Interviewer: An arginine sits amid hydrophobic side chains and exposed backbone on our target, a DUF1858 domain-containing protein from Bacillota.

The target sequence is: MMKIIQLNNSLYDICQKHPEVISIMSELGFTHINKPGLLQTAGKVMTIEKGCKMRGIPFDMVAKTFEQHGFTLMED

The starting antibody Fv is: VH: EVQLQESGAELMKPGASVKISCKATGYTFTDYYMEWIKQRPGHSLEWIGEIDPEFGIKYYNEKVKGKVTFTADASSNTAYMQLSSLTSEDSAVYYCARGGFIFAYWGQGTTLTVSS VL: DIELTQSPATLSVTPGDSVSLSCRASQSASQFLHWYQQKSHESPRLLIKYISQSESGIPSRFSGSGSGTDFTLSINSVETEDFGVYFCQQSGKEPFTFGGGTKLDIK

The predicted pose of the binder on its target:
Amino acid sequence: MMKIIQLNNSLYDICQKHPEVISIMSELGFTHINKPGLLQTAGKVMTIEKGCKMRGIPFDMVAKTFEQHGFTLMED
Amino acid sequence: EVQLQESGAELMKPGASVKISCKATGYTFTDYYMEWIKQRPGHSLEWIGEIDPEFGIKYYNEKVKGKVTFTADASSNTAYMQLSSLTSEDSAVYYCARGGFIFAYWGQGTTLTVSS
Amino acid sequence: DIELTQSPATLSVTPGDSVSLSCRASQSASQFLHWYQQKSHESPRLLIKYISQSESGIPSRFSGSGSGTDFTLSINSVETEDFGVYFCQQSGKEPFTFGGGTKLDIK
């Protein structure tokens, strides 16, 4: 069963609904997502797409990783 | 066109402090990490760390903890690296680079010479 | 830290030769392995990102391959403009690290 992630949601909201996304983002090199307070501050205005842009990671690489963990990334 | 313009060469004495600047043009400054890289003559490149210019969040290589401080000024699109308590081992070329996981755009390098 | 070991340290070639430069990681860097060229008195230039993806504007004679801990930069039909030092860099784990470099000398 594929779970849906709406890309317009903040990283904070996505991780609250799907806590396993924290480990997926870490697998993609976003290892600082676990720093205390960071998700509750910057994460509320950060999106997966913006984080990927800031790190220069190809979005199709991100989407494939999420699919391997049972998630489909969708735009509104 | 993306450009990173660093401040000019510095000649410093041991024990002093220096602040190197990196002015970014041609892109939205707050959309990318800024990286700092050291290259001593005849040595490889050494990653110093990075700053998120939107939130001011900094990550330092543990080897430079206490030596280096990053700041960024979004109003001037400029990142800064301050080095303190200079020794001859700090003599190197220092690059800024637009970052993330890859460093696609680099400044021209700032040569720092520390001698008595 | 992930240590990157490049070999050979120096490679002397005639223009037109094809060469391979090796980068070996002390532990897996996953897909986060990238290649740079640095010419004398210049800033590094990104060539290949994420093992095998060419950066925009890079000649097709440059290609990357490998996985996990063993990575290769290939230059097909070396040109005189290719001399310089080539570095691999990993961003799979902090601190980000660079290899020691391979100097490509053109005879």

How does it meet that arginine?

Designer: HC Glu50 forms a salt bridge with Arg55, while HC Tyr33 and HC Phe101 lie against it. HC and LC mark the antibody's heavy and light chains, each numbered sequentially; unmarked residues are the target's. All structures and binding effects here are computed predictions, not measurements.

Interviewer: Would HC p.Glu54Gln/p.Phe55Val make the binder better?

Designer: Probably not; it looks unchanged, so the starting design remains the current lead. In CDR-H2, a salt bridge to Lys50 becomes a hydrogen bond, and valine loses phenylalanine's contact with Ala42 and Val45. These contacts seem to have some slack.

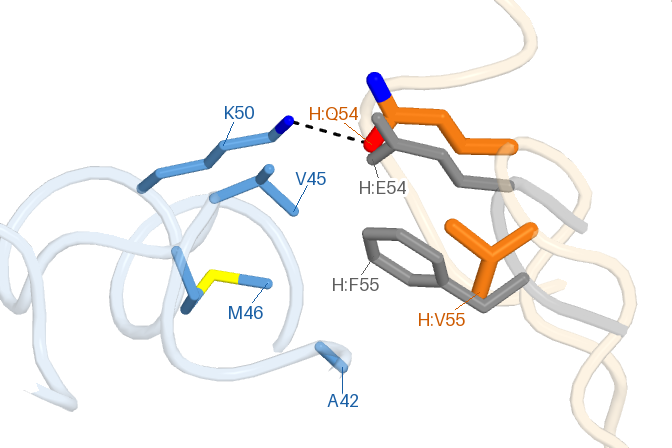
HC p.Glu54Gln/p.Phe55Val near Ala42, Val45 and Lys50, with old side chains gray, new ones orange and target residues blue. These views use one predicted model apiece and draw its polar contacts as dashes; the discussion ignores those that don't recur across predictions.

Interviewer: Does HC p.Tyr33Trp favour binding or disfavour it?

Designer: The prediction favours it, and it joins the lead. Both rings rest against Met54 and Arg55 from CDR-H1, so the contacts don't explain the gain.

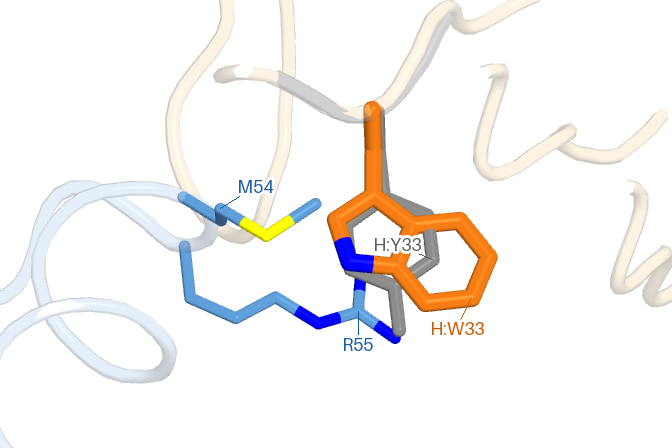
HC p.Tyr33Trp beside Met54 and Arg55.

Interviewer: With HC p.Gly99Ala, should we expect improvement?

Designer: No, expect a decline. This CDR-H3 glycine skims Met54; alanine also brushes Arg55 and Gly56, and HC Trp33 gains a backbone hydrogen bond to Met54. Even so, the added methyl may crowd the loop.

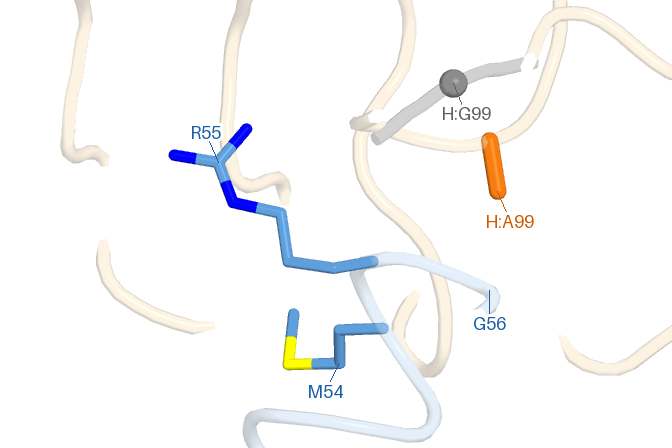
HC p.Gly99Ala near Met54, Arg55 and Gly56.

Interviewer: How does HC p.Asp31Ile bind compared with the current lead?

Designer: Far more weakly, by prediction, with no reliable placement on the target. Isoleucine cannot keep this CDR-H1 aspartate's salt bridge to Lys53, which suggests the charge pairing matters.

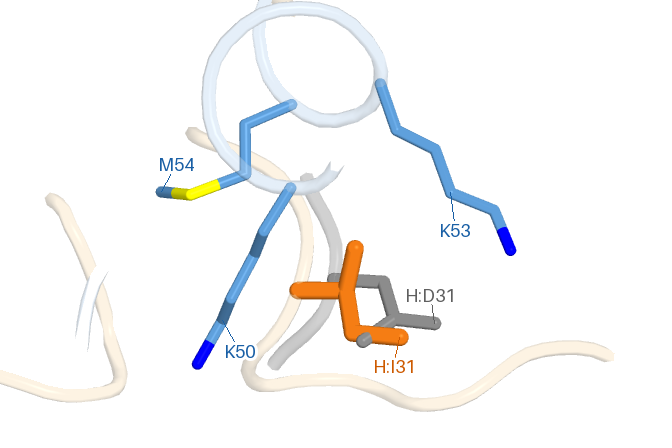
HC p.Asp31Ile near Lys50, Lys53 and Met54.

Interviewer: Does HC p.Trp33Tyr with LC p.Gln31Arg hurt binding?

Designer: Yes, it is predicted to. The CDR-L1 arginine keeps glutamine's contact with Met61, adding a salt bridge to Glu27 and a hydrogen bond to Thr65. But the restored tyrosine, still against Met54 and Arg55, has already fared worse than tryptophan, and the new bonds apparently don't compensate.

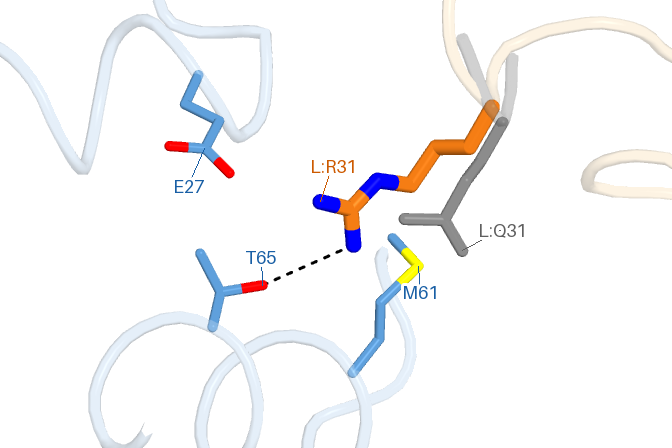
LC p.Gln31Arg near Glu27, Met61 and Thr65.

Interviewer: Weaker or stronger with HC p.Tyr32Phe?

Designer: Neither, in the model. The CDR-H1 ring shifts its contact from Met54 to Lys53, and the hydroxyl seems dispensable.

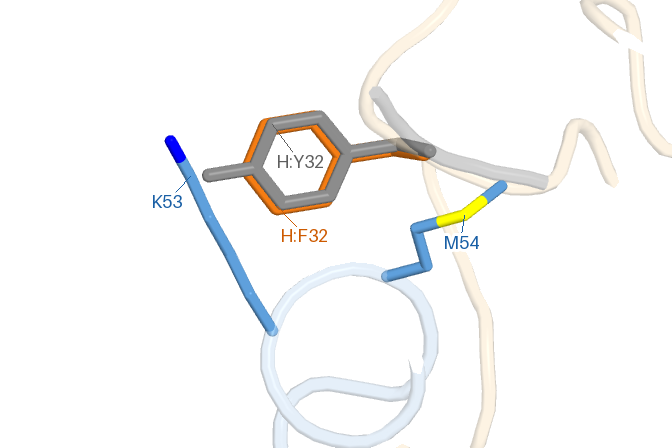
HC p.Tyr32Phe beside Lys53 and Met54.

Interviewer: Would LC p.Glu94Trp make the binder better?

Designer: Probably not; it looks worse. Tryptophan still leans on His32 from CDR-L3 but loses glutamate's hydrogen bond to it. Although LC Phe32 gains contact with Gly29, a polar partner seems to suit the histidine better.

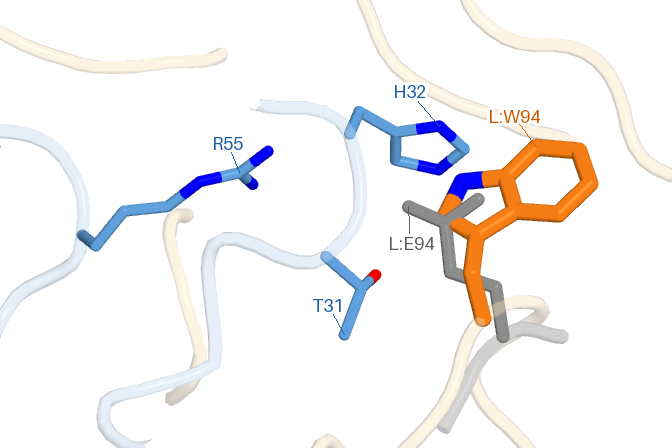
LC p.Glu94Trp near Thr31, His32 and Arg55.

Interviewer: Does LC p.Tyr50Phe/p.Phe96Leu favour binding or disfavour it?

Designer: The model disfavours it. The CDR-L2 ring stays against Pro58 and Met61 but, lacking a hydroxyl, loses its hydrogen bond to Gly56's backbone. In CDR-L3, leucine gives up a glancing contact with Arg55. Either loss could be responsible.

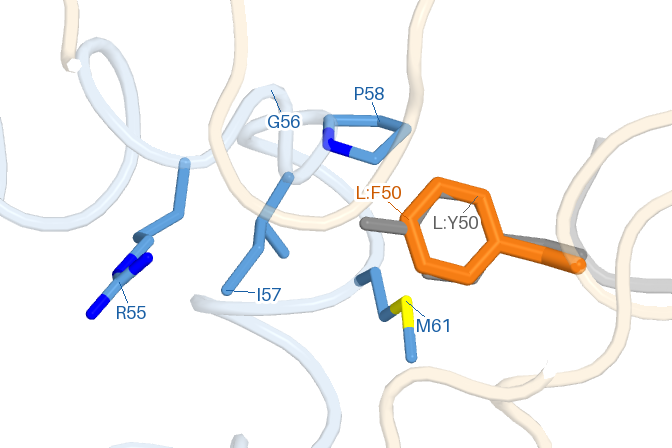
LC p.Tyr50Phe near Gly56, Pro58 and Met61.

Interviewer: If we introduce LC p.Phe32His/p.Gln53Met, should the binder improve?

Designer: Yes, a large improvement is expected, and both substitutions carry forward. In CDR-L1, histidine replaces nonpolar contact with Leu28 by a hydrogen bond to its backbone. In CDR-L2, methionine settles against Pro58, which glutamine only grazes, a good match of nonpolar surfaces. Their shares can't be separated.

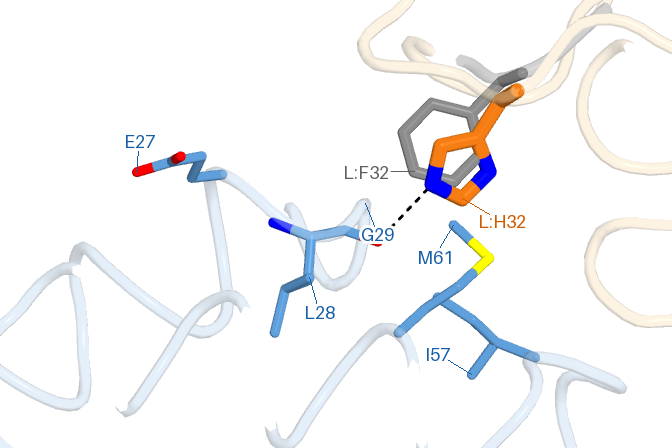
LC p.Phe32His near Glu27, Leu28 and Gly29.

Interviewer: How does HC p.Phe101Trp with LC p.Phe96Ser compare with the current lead?

Designer: It is predicted to bind far more weakly. In CDR-H3, tryptophan keeps Gly29, Arg55 and Ile57 but loses Phe30, while serine loses the light touch on Arg55. The hydrogen bonds from LC His32 to Leu28 and LC Tyr50 to Gly56 also vanish, so either substitution may unsettle the wider interface.

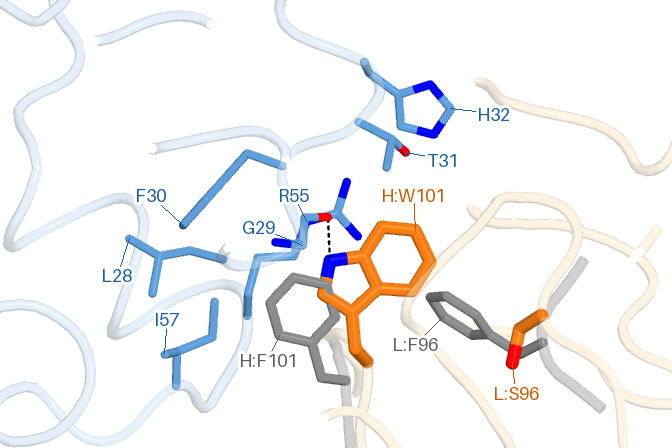
HC p.Phe101Trp and LC p.Phe96Ser near Gly29, Phe30, Arg55 and Ile57.

Interviewer: Does LC p.Gly92Leu hurt binding?

Designer: No, it is predicted to help, and the lead takes it on. Like glycine, this CDR-L3 leucine only skirts Gly29 and Thr31, though it also reaches Glu27, while HC Tyr32 loses contact with Met54. Such faint changes leave the gain unexplained.

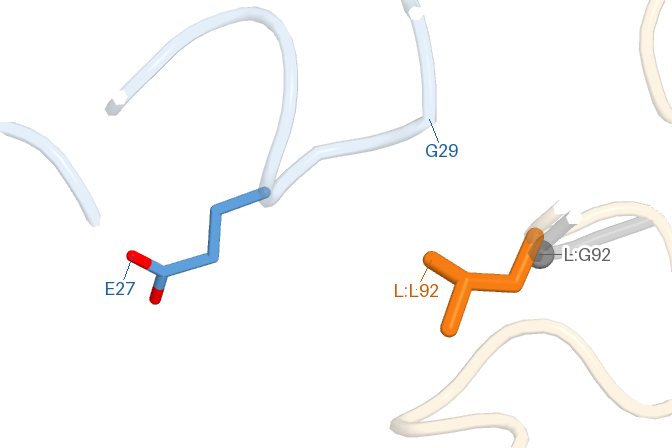
LC p.Gly92Leu near Glu27 and Gly29.

Interviewer: Weaker or stronger with HC p.Gly100Phe?

Designer: Much weaker, in the prediction, and no dependable binding arrangement emerges. This CDR-H3 glycine passes close to Met54 and Arg55, probably leaving no room for a ring.

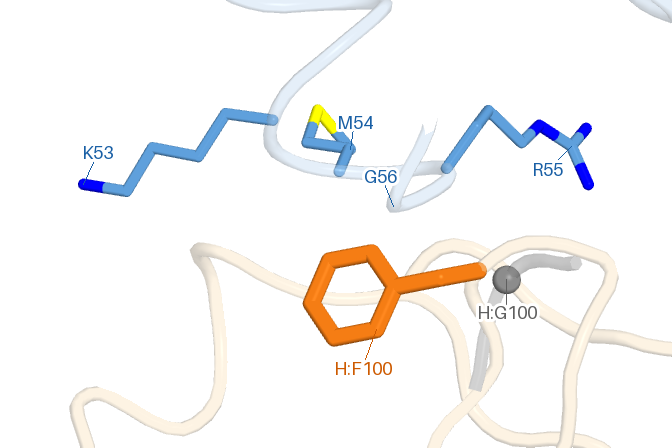
HC p.Gly100Phe near Lys53, Met54, Arg55 and Gly56.

Interviewer: Would HC p.Ile57Phe make the binder better?

Designer: Probably not; it looks unchanged, so isoleucine stays. It just reaches Leu38 from CDR-H2, whereas phenylalanine lies against both Leu38 and Ala42. Covering more of this patch seems to bring nothing.

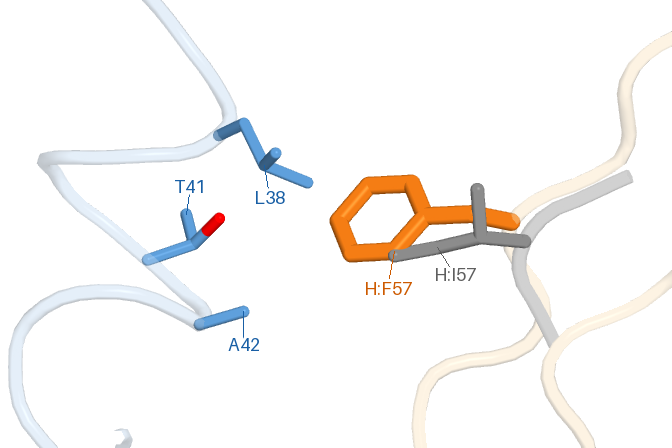
HC p.Ile57Phe near Leu38, Thr41 and Ala42.

Interviewer: Does HC p.Trp33Thr favour binding or disfavour it?

Designer: Neither, the model suggests, and tryptophan stays. Threonine keeps Met54 but loses Arg55. Meanwhile HC Tyr32 regains contact with Met54 and HC Gly100 forms a backbone hydrogen bond to it, perhaps compensating. Size alone therefore can't explain tryptophan's advantage over tyrosine.

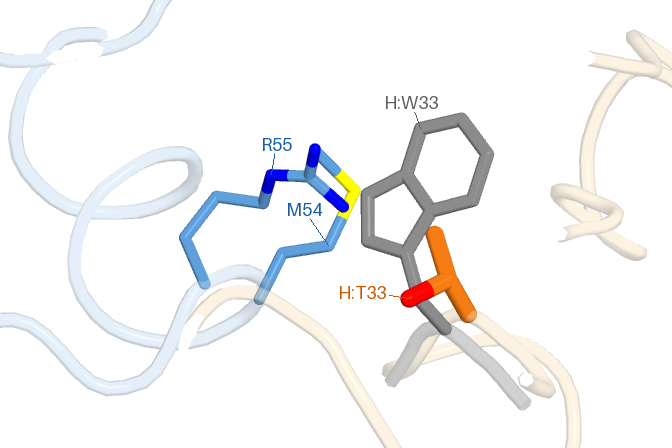
HC p.Trp33Thr beside Met54 and Arg55.

Interviewer: Should we expect improvement from HC p.Tyr59Ser/p.Phe101Tyr?

Designer: No, expect a steep decline, with the antibody's position left uncertain. Serine removes the CDR-H2 ring that rests on His32, and tyrosine brings a hydroxyl to the largely nonpolar spot by Phe30 and Ile57. This trial can't apportion the cost.

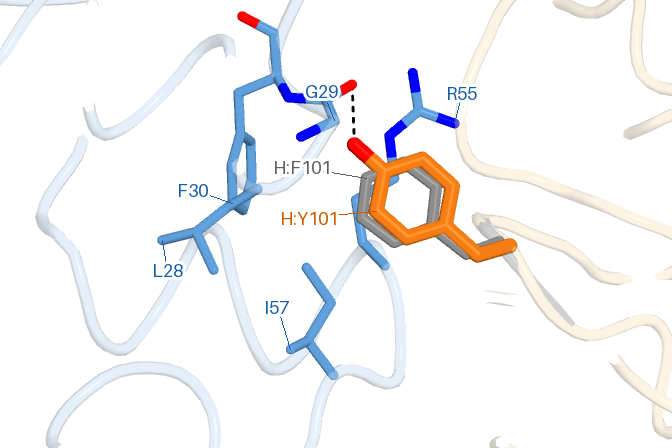
HC p.Phe101Tyr near Gly29, Phe30, Arg55 and Ile57.

Interviewer: How does HC p.Phe101Leu with LC p.Tyr50Ile bind relative to the current lead?

Designer: Its modelled binding is far weaker. Leucine keeps the backbone hydrogen bond to Arg55 but loses Phe30. Isoleucine keeps Pro58 and Met61 but loses Ile57 and the bond to Gly56, and LC His32 switches its hydrogen bond from Leu28 to Glu27. Both rings plausibly supply a fit that aliphatic side chains miss.

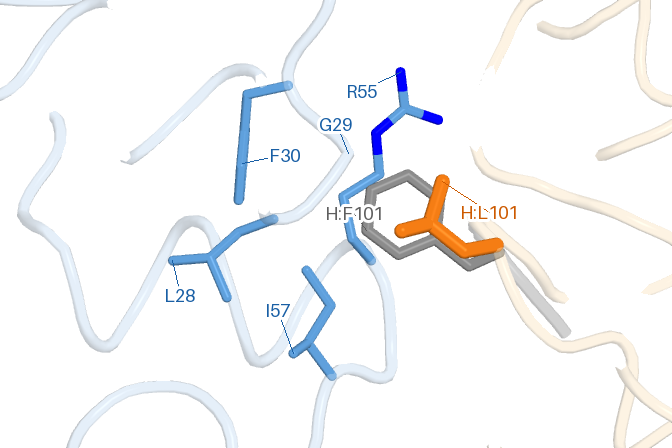
HC p.Phe101Leu near Gly29, Phe30, Arg55 and Ile57.

Interviewer: Does HC p.Tyr32Ser hurt binding?

Designer: No, predicted binding is essentially unchanged. Serine gives up the ring's contact with Lys53 and merely brushes Met54, while HC Tyr59 picks up Lys35. Together with the phenylalanine trial, this suggests a tolerant position.

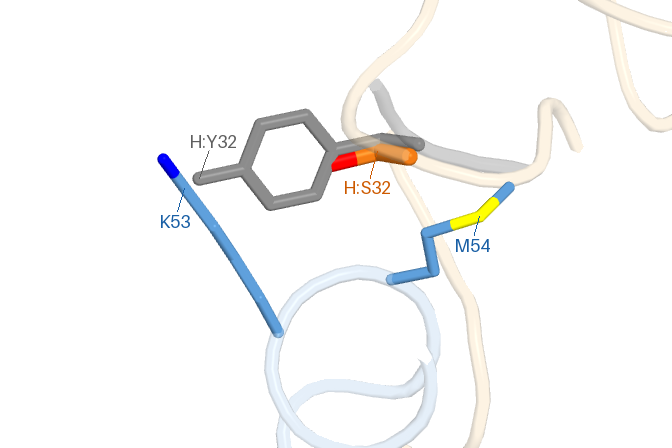
HC p.Tyr32Ser beside Lys53 and Met54.

Interviewer: Weaker or stronger with LC p.Tyr50Lys?

Designer: Far weaker by prediction, and the complex can't be modelled with confidence. Tyrosine bonds to Gly56's backbone and covers Ile57, Pro58 and Met61. A flexible, charged lysine probably suits that hydrophobic stretch poorly.

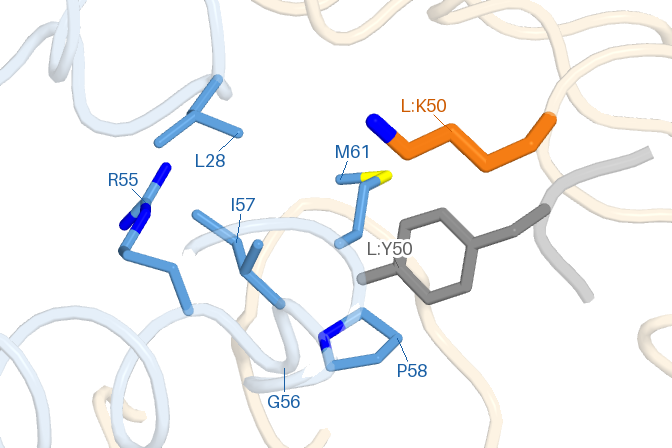
LC p.Tyr50Lys near Gly56, Ile57, Pro58 and Met61.

Interviewer: Which design comes out best, and what does this target want?

Designer: The best carries HC p.Tyr33Trp and LC p.Phe32His/p.Gln53Met/p.Gly92Leu. It is predicted to bind far better than the start, through a confidently modelled interface.

Its sequence is: VH: EVQLQESGAELMKPGASVKISCKATGYTFTDYWMEWIKQRPGHSLEWIGEIDPEFGIKYYNEKVKGKVTFTADASSNTAYMQLSSLTSEDSAVYYCARGGFIFAYWGQGTTLTVSS VL: DIELTQSPATLSVTPGDSVSLSCRASQSASQHLHWYQQKSHESPRLLIKYISMSESGIPSRFSGSGSGTDFTLSINSVETEDFGVYFCQQSLKEPFTFGGGTKLDIK

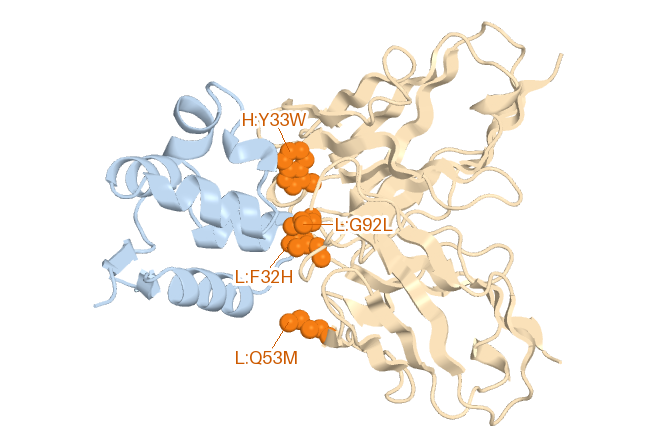
The final complex, with the target pale blue, the binder pale orange and side chains that differ from the start as orange spheres.

Designer: The predictions favour a core of HC Phe101 against Phe30, Arg55 and Ile57, and LC Tyr50 along Gly56 to Met61 with its hydroxyl intact. Every variant replacing either fares worse, though HC Phe101 never changes alone. Around them, they favour acidic partners: HC Asp31 for Lys53, and LC Glu94 for His32. In the final model, LC Glu94 also joins the untested HC Glu50 in pairing with Arg55.

They also favour LC His32 at Leu28's backbone together with LC Met53 against Pro58, leucine at LC 92, and tryptophan or threonine over tyrosine at HC 33. HC positions 32, 54, 55 and 57 look forgiving of the substitutions tried. The changes to avoid, on these predictions, are adding side chains at HC Gly99 or HC Gly100, making HC Asp31 or LC Glu94 hydrophobic, and putting a positive charge at LC 50.